# Editing a nanobody against the iron transporter FeoA

The nanobody covered a patch of FeoA where a helix, rich in leucine and methionine but also bearing a glutamate, ran into a short loop beside neighbouring strands. Every verdict on binding here came from a prediction, and the structures too were computed, not measured.

Target sequence: MKKLSQLQIGKTGIIKEFTDLEMSLKLMEMGCLPGEEIKVERVAPLGDPIAVNVSGYMLSLRKQEASTIILQ

Starting nanobody: QVQLVESGGGLVQAGGSLRLSCAASGSIRRVLLMGWYRQAPGKQRELVAAILISGRIFYGDFVKGRFTISRGNAKNTVYLQMNSLSVEDTAVYYCAAVILLLDGSIRTYWGQGTQVTVSS

Structure prediction before any mutation:
């Protein structure tokens, strides 16, 4: 089980599953959909938040939010 | 568990239309998202359309107003109306759903796919 929060800067994953109902609703509203590629572009100095690219759009996610996304 | 049953694919002339349907059944508490992805030979799978429980809709950029996703009157059913089809739309179309199961877990399900072939 690989979480988005564990993905290293510059690496890409494919969104597979979600572990939390409320977070999944927020993440999907922002375009984090199953089957979409998600790339970690930047990580703030304290490791939180992270900047990700989903299908060409940059999003800022907190580590807690990223931890609820399971990658393929 | 959960099954996605999709239908409506086939062969169509360029400029024509097709309507895909997908129904989810099984141990479902709530459907959080339903939609379609497609994959053409030699290409990566791409989002076609998705509708969230909130009613928000996403379309792939290539859709350009030609396709419309909608919820059916039947429970846990969505339709994809595809108009103005071109050869570039030839692909296998997969239904997908994000589902809150009765046991409280959240799972993503994929259909087996239906072939859409557009001839010139």
């Amino acid at each position: 089980m690989k979480k988005l929060s564990q993905l290293q800067i510059g690496k890409t994953g494919i969104i597979k599953e979600f572990t939390d109902l409320e977070m999944s609703l927020k993440l999907m509203e922002m375009g984090c959909l199953p089957g979409e590629e998600i790339k970690v572009e930047r990580v703030a100095p304290l490791g939180d938040p992270i900047a990700v690219n989903v299908s060409g759009y940059m999003l800022s996610l907190r580590k807690q939010e990223a931890s609820t996304i399971i990658l393929q | 568990q959960v099954q996605l049953v999709e239908s409506g694919g086939g062969l169509v002339q360029a400029g024509g239309s097709l309507r895909l349907s997908c129904a989810a059944s099984g141990s479902i508490r709530r459907v959080l998202l339903m939609g379609w992805y497609r994959q053409a030979p030699g290409k990566q799978r791409e989002l076609v359309a998705a509708i969230l429980i909130s009613g928000r809709i996403f379309y792939g950029d290539f859709v350009k107003g030609r396709f419309t996703i909608s919820r059916g009157n039947a429970k846990n059913t969505v339709y994809l109306q595809m108009n103005s089809l071109s050869v570039e739309d030839t692909a296998v179309y997969y239904c997908a759903a994000v589902i809150l199961l009765l046991d409280g877990s959240i799972r993503t399900y994929w259909g087996q796919g239906t072939q859409v072939t557009v001839s010139s």

Numbering is sequential along each chain and follows no antibody scheme. At the start, the binder's CDR1 lay against Leu21, Leu25 and Met28 of the target helix, and CDR2 gathered around target Glu29. CDR3 reached the target's Lys16–Phe18 strand, while framework residues covered its Leu33, Pro34 and Gly35.

## Ala50Phe/Arg107Tyr

Ala50Phe/Arg107Tyr scored far below the starting design and was dropped. In CDR3, Arg107 had formed a salt bridge with target Glu17, while Ala50 in CDR2 had only grazed target Leu33. The variant could not be placed reliably, so crowding by phenylalanine and loss of the charge remained possible causes.

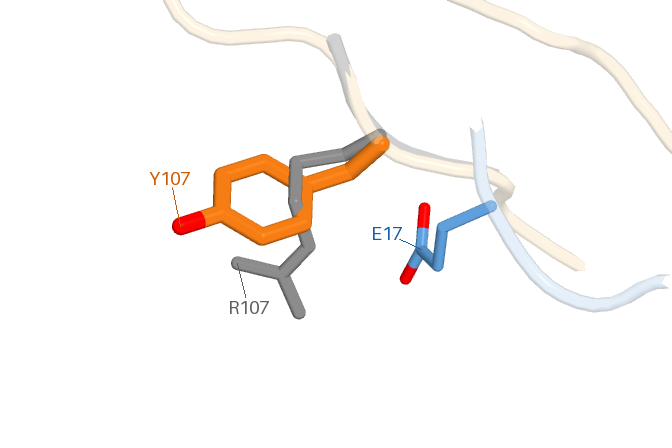
Arg107Tyr overlaid on the earlier pose near target Glu17, with the old side chain gray, the new one orange and the target blue. Each close-up shows one of several predicted models, with close polar atoms joined by dashes; the description keeps to bonds found in a majority of the models.

## Leu100Ala/Thr108Ala

The CDR3 pair Leu100Ala/Thr108Ala came out behind the start in the prediction. Thr108 had hydrogen-bonded to the backbone of target Lys16 and rested against Pro34, whereas Leu100 had hardly met target Leu21. No dependable pose emerged, but alanine's lack of a hydroxyl may have mattered.

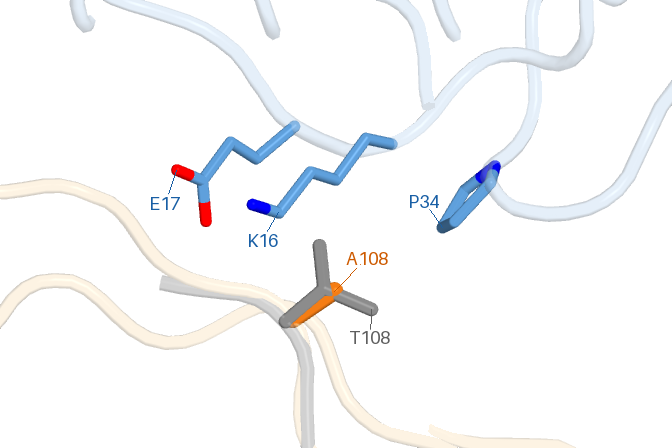
Thr108Ala beside target Lys16, Glu17 and Pro34.

## Ser54Thr/Phe58Ile/Thr108Asp

With Ser54Thr/Phe58Ile/Thr108Asp, the design scored far below the start. In CDR2, Ser54 had hydrogen-bonded to target Glu29, and Phe58 had covered target Gly31 and Leu33. Aspartate at 108 might have been repelled by target Glu17, although the variant's placement was uncertain.

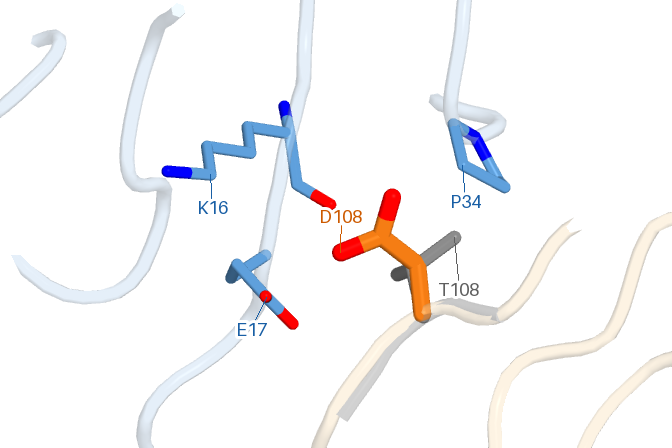
Thr108Asp superposed on the earlier pose, with target Lys16, Glu17 and Pro34.

## Ser54Asn/Arg107Lys

Ser54Asn/Arg107Lys scored above the start and became the running best. Asparagine kept the hydrogen bond to target Glu29, and lysine kept the salt bridge to target Glu17. Both suited their acidic partners, but these unchanged contacts did not explain the gain.

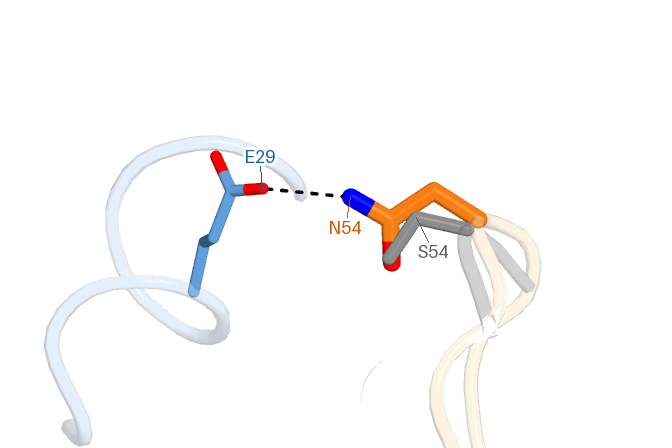
Ser54Asn beside target Glu29.

## Arg30Ile/Phe58His

The prediction put Arg30Ile/Phe58His ahead of the running best, and both edits were carried forward. Phe58 had lain against target Glu29, Gly31 and Leu33. Histidine still covered that leucine and added hydrogen bonds to the backbone of Met28 and Glu29, suggesting that a polar ring suited the end of the helix. Binder Asp61 also gained a hydrogen bond to target Tyr57. In CDR1, Arg30 had brushed target Leu21, while Ile30 made no lasting contact.

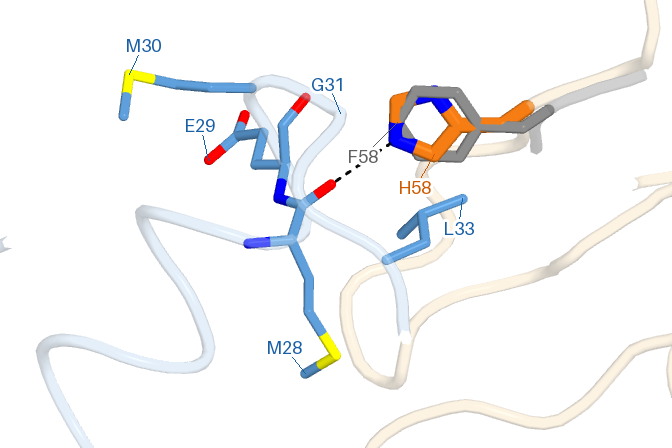
Phe58His with target Met28, Glu29, Gly31 and Leu33.

## Leu32Met/Leu33Thr

In CDR1, Leu32Met/Leu33Thr scored far below the running best. Binder Leu32 had nestled against target Leu21 and Leu25, and binder Leu33 against target Met28. A flexible methionine and a smaller, polar threonine plausibly matched this hydrophobic face less well, though there was no reliable pose to show it.

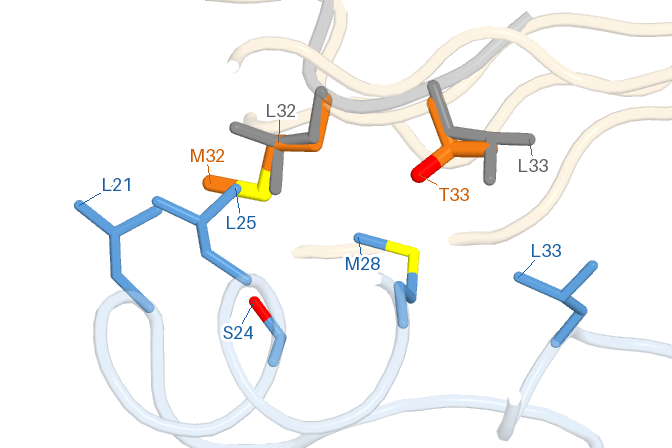
Leu32Met/Leu33Thr overlaid on the earlier pose, near target Leu21, Leu25 and Met28.

## Arg56Asn/Ile106Tyr

Arg56Asn/Ile106Tyr came out far behind in the prediction. Arg56 in CDR2 had lain along target Glu29 and formed a salt bridge, which neutral asparagine could not reproduce. Ile106 in CDR3 had contacted target Asp20 and Leu21, where tyrosine may have been too bulky. The variant's position was left unresolved.

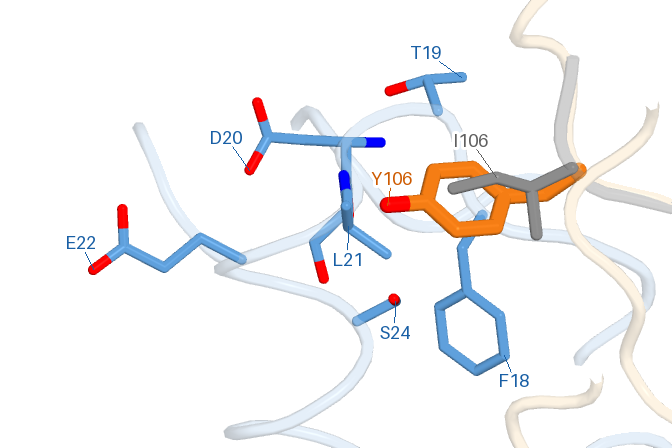
Ile106Tyr placed on the earlier pose, near target Phe18, Asp20 and Leu21.

## Ala50Leu/Leu52Val

The CDR2 edits Ala50Leu/Leu52Val left the design scoring far below the running best. Leu50 pressed on target Leu33, which alanine had scarcely reached, but Val52 retained only Met28 of leucine's target partners, Met28 and Glu29. Binder Asn54 now leaned on Glu29, while His58 lost its bond to that residue's backbone. Shifting bulk along CDR2 may have disturbed its fit around the helix.

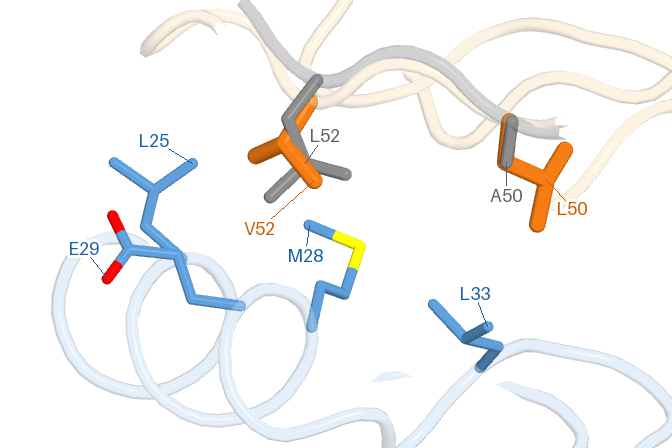
Ala50Leu/Leu52Val with target Leu25, Met28, Glu29 and Leu33.

## Leu100Val/Thr108Asn

Leu100Val/Thr108Asn fell far behind in the prediction. Leu100 had only skimmed target Leu21, so Thr108, with its contacts to target Lys16 and Pro34, seemed the more sensitive site. Asparagine can hydrogen-bond but lacks threonine's methyl group and branched shape. Without a trustworthy pose, this remained an inference.

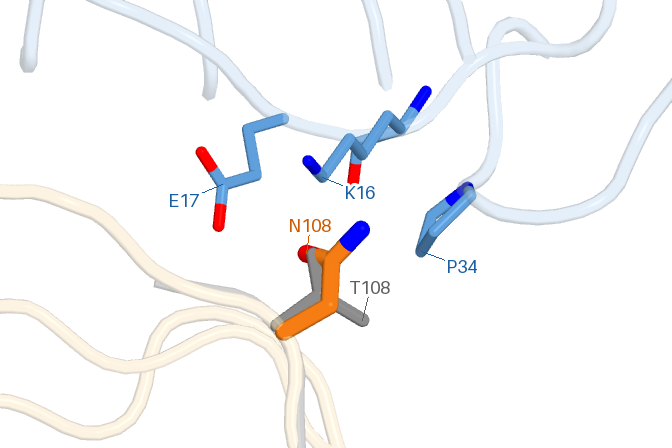
Thr108Asn superposed on the earlier pose, beside target Lys16, Glu17 and Pro34.

## Leu52Lys/Thr108Asn

This round's variant, Leu52Lys/Thr108Asn, scored far below the running best. It again removed the threonine bonded to target Lys16, and it put a charge where Leu52 had covered target Met28 and Glu29. Lysine could in principle pair with that glutamate, but burying it beside methionine may have been costly. No convincing complex was obtained.

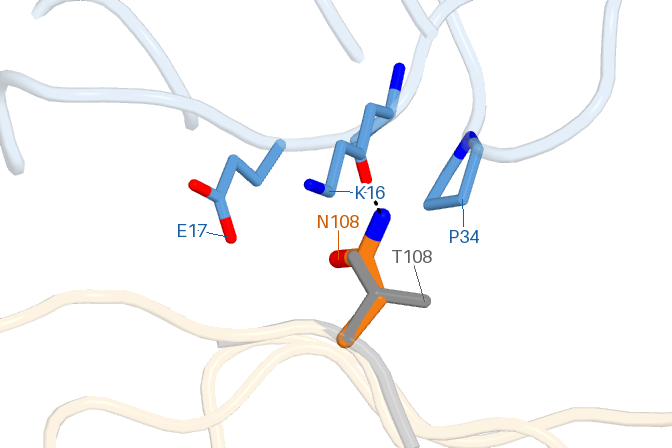
Thr108Asn near target Lys16, Glu17 and Pro34.

## Asn54Ser/Ile106Val/Lys107His

Asn54Ser/Ile106Val/Lys107His came out ahead in the prediction and became the running best. Asn54 had by then drifted to marginal contact with target Glu29, and serine restored the hydrogen bond. The smaller Val106 kept target Leu21 but released Asp20. His107 gave up the salt bridge and hardly touched target Glu17, which gained a backbone hydrogen bond from binder Thr108. Binder His58 lost its bond to the Glu29 backbone. The salt bridge thus appeared dispensable here, though no single edit could be credited.

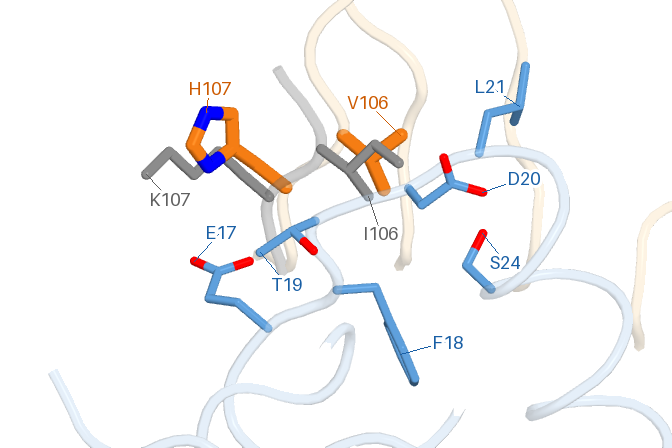
Ile106Val/Lys107His with target Glu17, Asp20 and Leu21.

## Leu32Lys/Ile53Phe/Ser54Ile

Leu32Lys/Ile53Phe/Ser54Ile scored far below the new running best. The binder adopted a different pose, in which Lys32 formed a salt bridge with target Glu29 in place of leucine's packing against Leu21 and Leu25. Ile53 had grazed target Leu25 and Ser54 had bonded to Glu29, but neither replacement held a steady contact. The new charge pair apparently did not repay these losses.

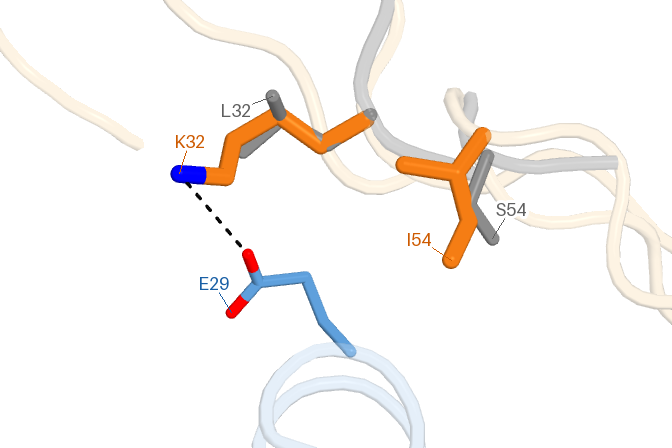
Leu32Lys/Ser54Ile near target Glu29, with the old binder laid onto the new pose.

## Leu33Ile/Leu52Ala/His58Met

The prediction placed Leu33Ile/Leu52Ala/His58Met far behind. All three original binder residues had engaged target Met28, the leucines by packing and His58 through a hydrogen bond to its backbone. Reshaping one leucine, truncating the other and removing the polar ring probably dismantled this cluster, although the variant had no well-defined pose.

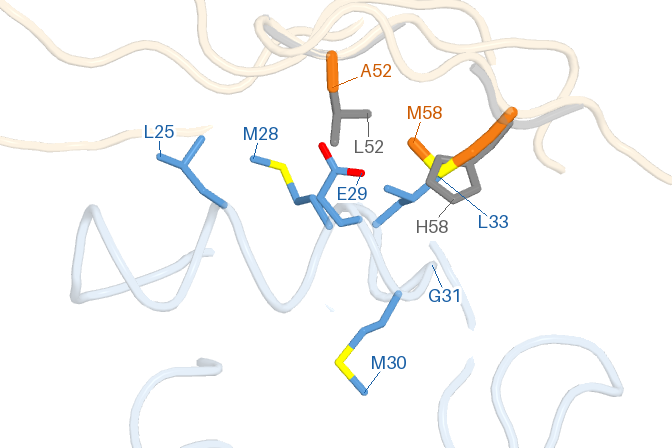
Leu52Ala/His58Met overlaid on the earlier pose, around target Met28, Glu29 and Leu33.

## Leu33Glu/Ser54Asn

With Leu33Glu/Ser54Asn, the design scored far below the running best. Asparagine had earlier been tolerated in place of Ser54, the partner of target Glu29, so suspicion fell on binder Glu33. It replaced a hydrophobic contact on target Met28 with a negative charge near Glu29. No reliable pose was available to test this.

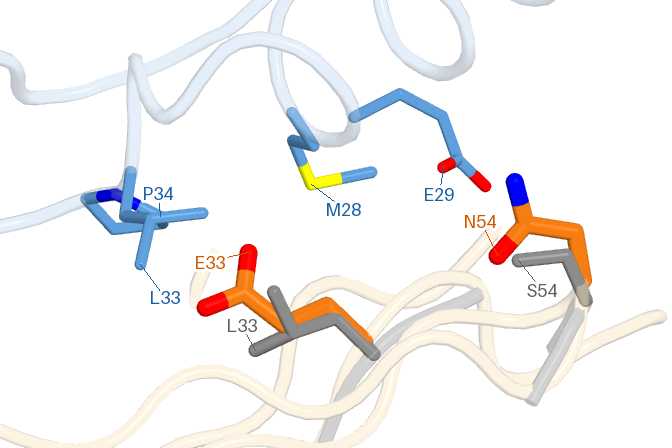
Leu33Glu/Ser54Asn placed on the earlier pose, with target Met28, Glu29, Leu33 and Pro34.

## Leu101Gly/Val106Ile/His107Ser

Leu101Gly/Val106Ile/His107Ser came out behind in the prediction. Ile106 regained target Asp20 alongside Leu21, Ser107 met target Glu17 as faintly as histidine had, and position 101 had no steady contact before or after. The contacts did not explain the decline, though glycine may have loosened CDR3.

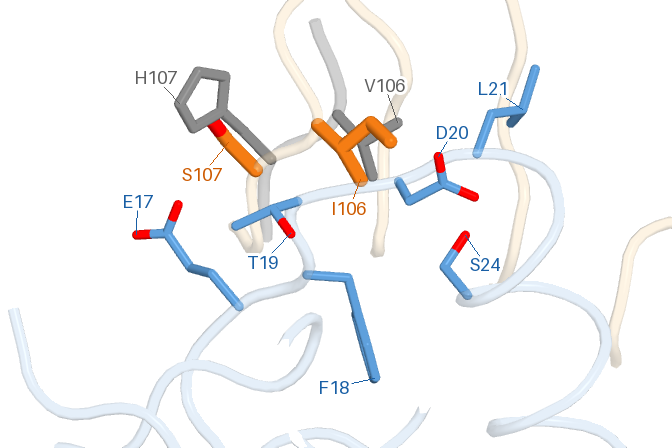
Val106Ile/His107Ser beside target Glu17, Asp20 and Leu21.

## His58Tyr/Thr108Ala

His58Tyr/Thr108Ala scored far below the running best. Tyrosine kept histidine's contacts and added hydrogen bonds to the target backbone at Glu29 and Gly31, and binder His107 gained one to target Glu17. Ala108 still contacted target Glu17 and Pro34 but lost the bond to Lys16. In the framework, Tyr37 lost its packing against target Pro34, and Asp61 its bond to target Tyr57. These losses seemingly outweighed the new bonds.

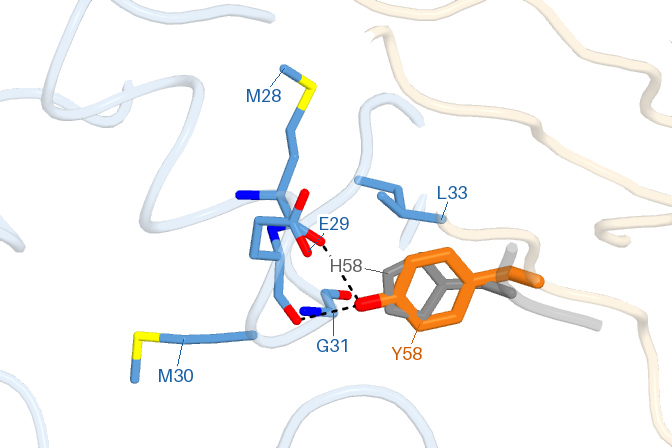
His58Tyr with target Met28, Glu29, Gly31 and Leu33.

## The resulting design and the target's preferences

The overall best design came from the Asn54Ser/Ile106Val/Lys107His round and scored far above the start. It carried Arg30Ile/Phe58His/Ile106Val/Arg107His, with position 54 back at serine.

Final nanobody: QVQLVESGGGLVQAGGSLRLSCAASGSIRIVLLMGWYRQAPGKQRELVAAILISGRIHYGDFVKGRFTISRGNAKNTVYLQMNSLSVEDTAVYYCAAVILLLDGSVHTYWGQGTQVTVSS

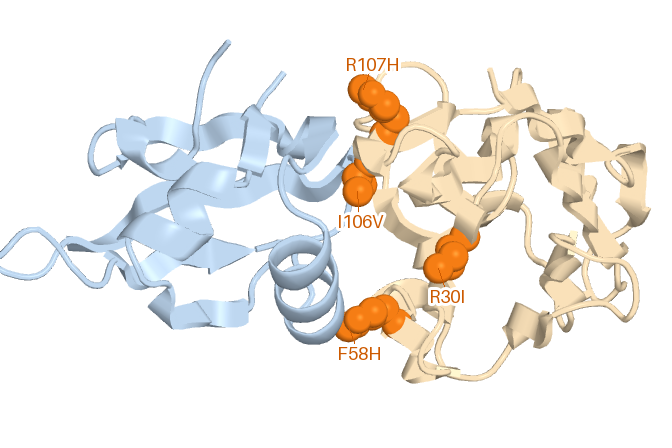
The final complex, with FeoA pale blue, the nanobody pale orange and side chains differing from the start as orange spheres.

The predictions favored aliphatic side chains over the target helix, with binder Leu32, Leu33, Leu52 and Val106 covering Leu21, Leu25 and Met28. The unedited binder residues Tyr37, Leu47, Val98 and Trp110 surrounded target Leu33 and Pro34. At the polar sites, the predictions preferred compact hydrogen-bonding groups on the binder: serine or asparagine at 54 facing Glu29, with Arg56 alongside; histidine at 58 against the helix backbone; and threonine at 108 against the Lys16 backbone. Position 107 accepted lysine or histidine and did not appear to need a salt bridge.

Variants fell behind in the prediction whenever they replaced Thr108 or made the helix-facing leucines smaller, polar or charged, as did those with a bulky residue at 50 or tyrosine at 106 or 107. Because edits always came in combination, each preference remained an inference. Overall, the predictions favored keeping the hydrophobic cover and the bond to the Lys16 backbone intact over adding charge pairs or hydrogen bonds at their expense.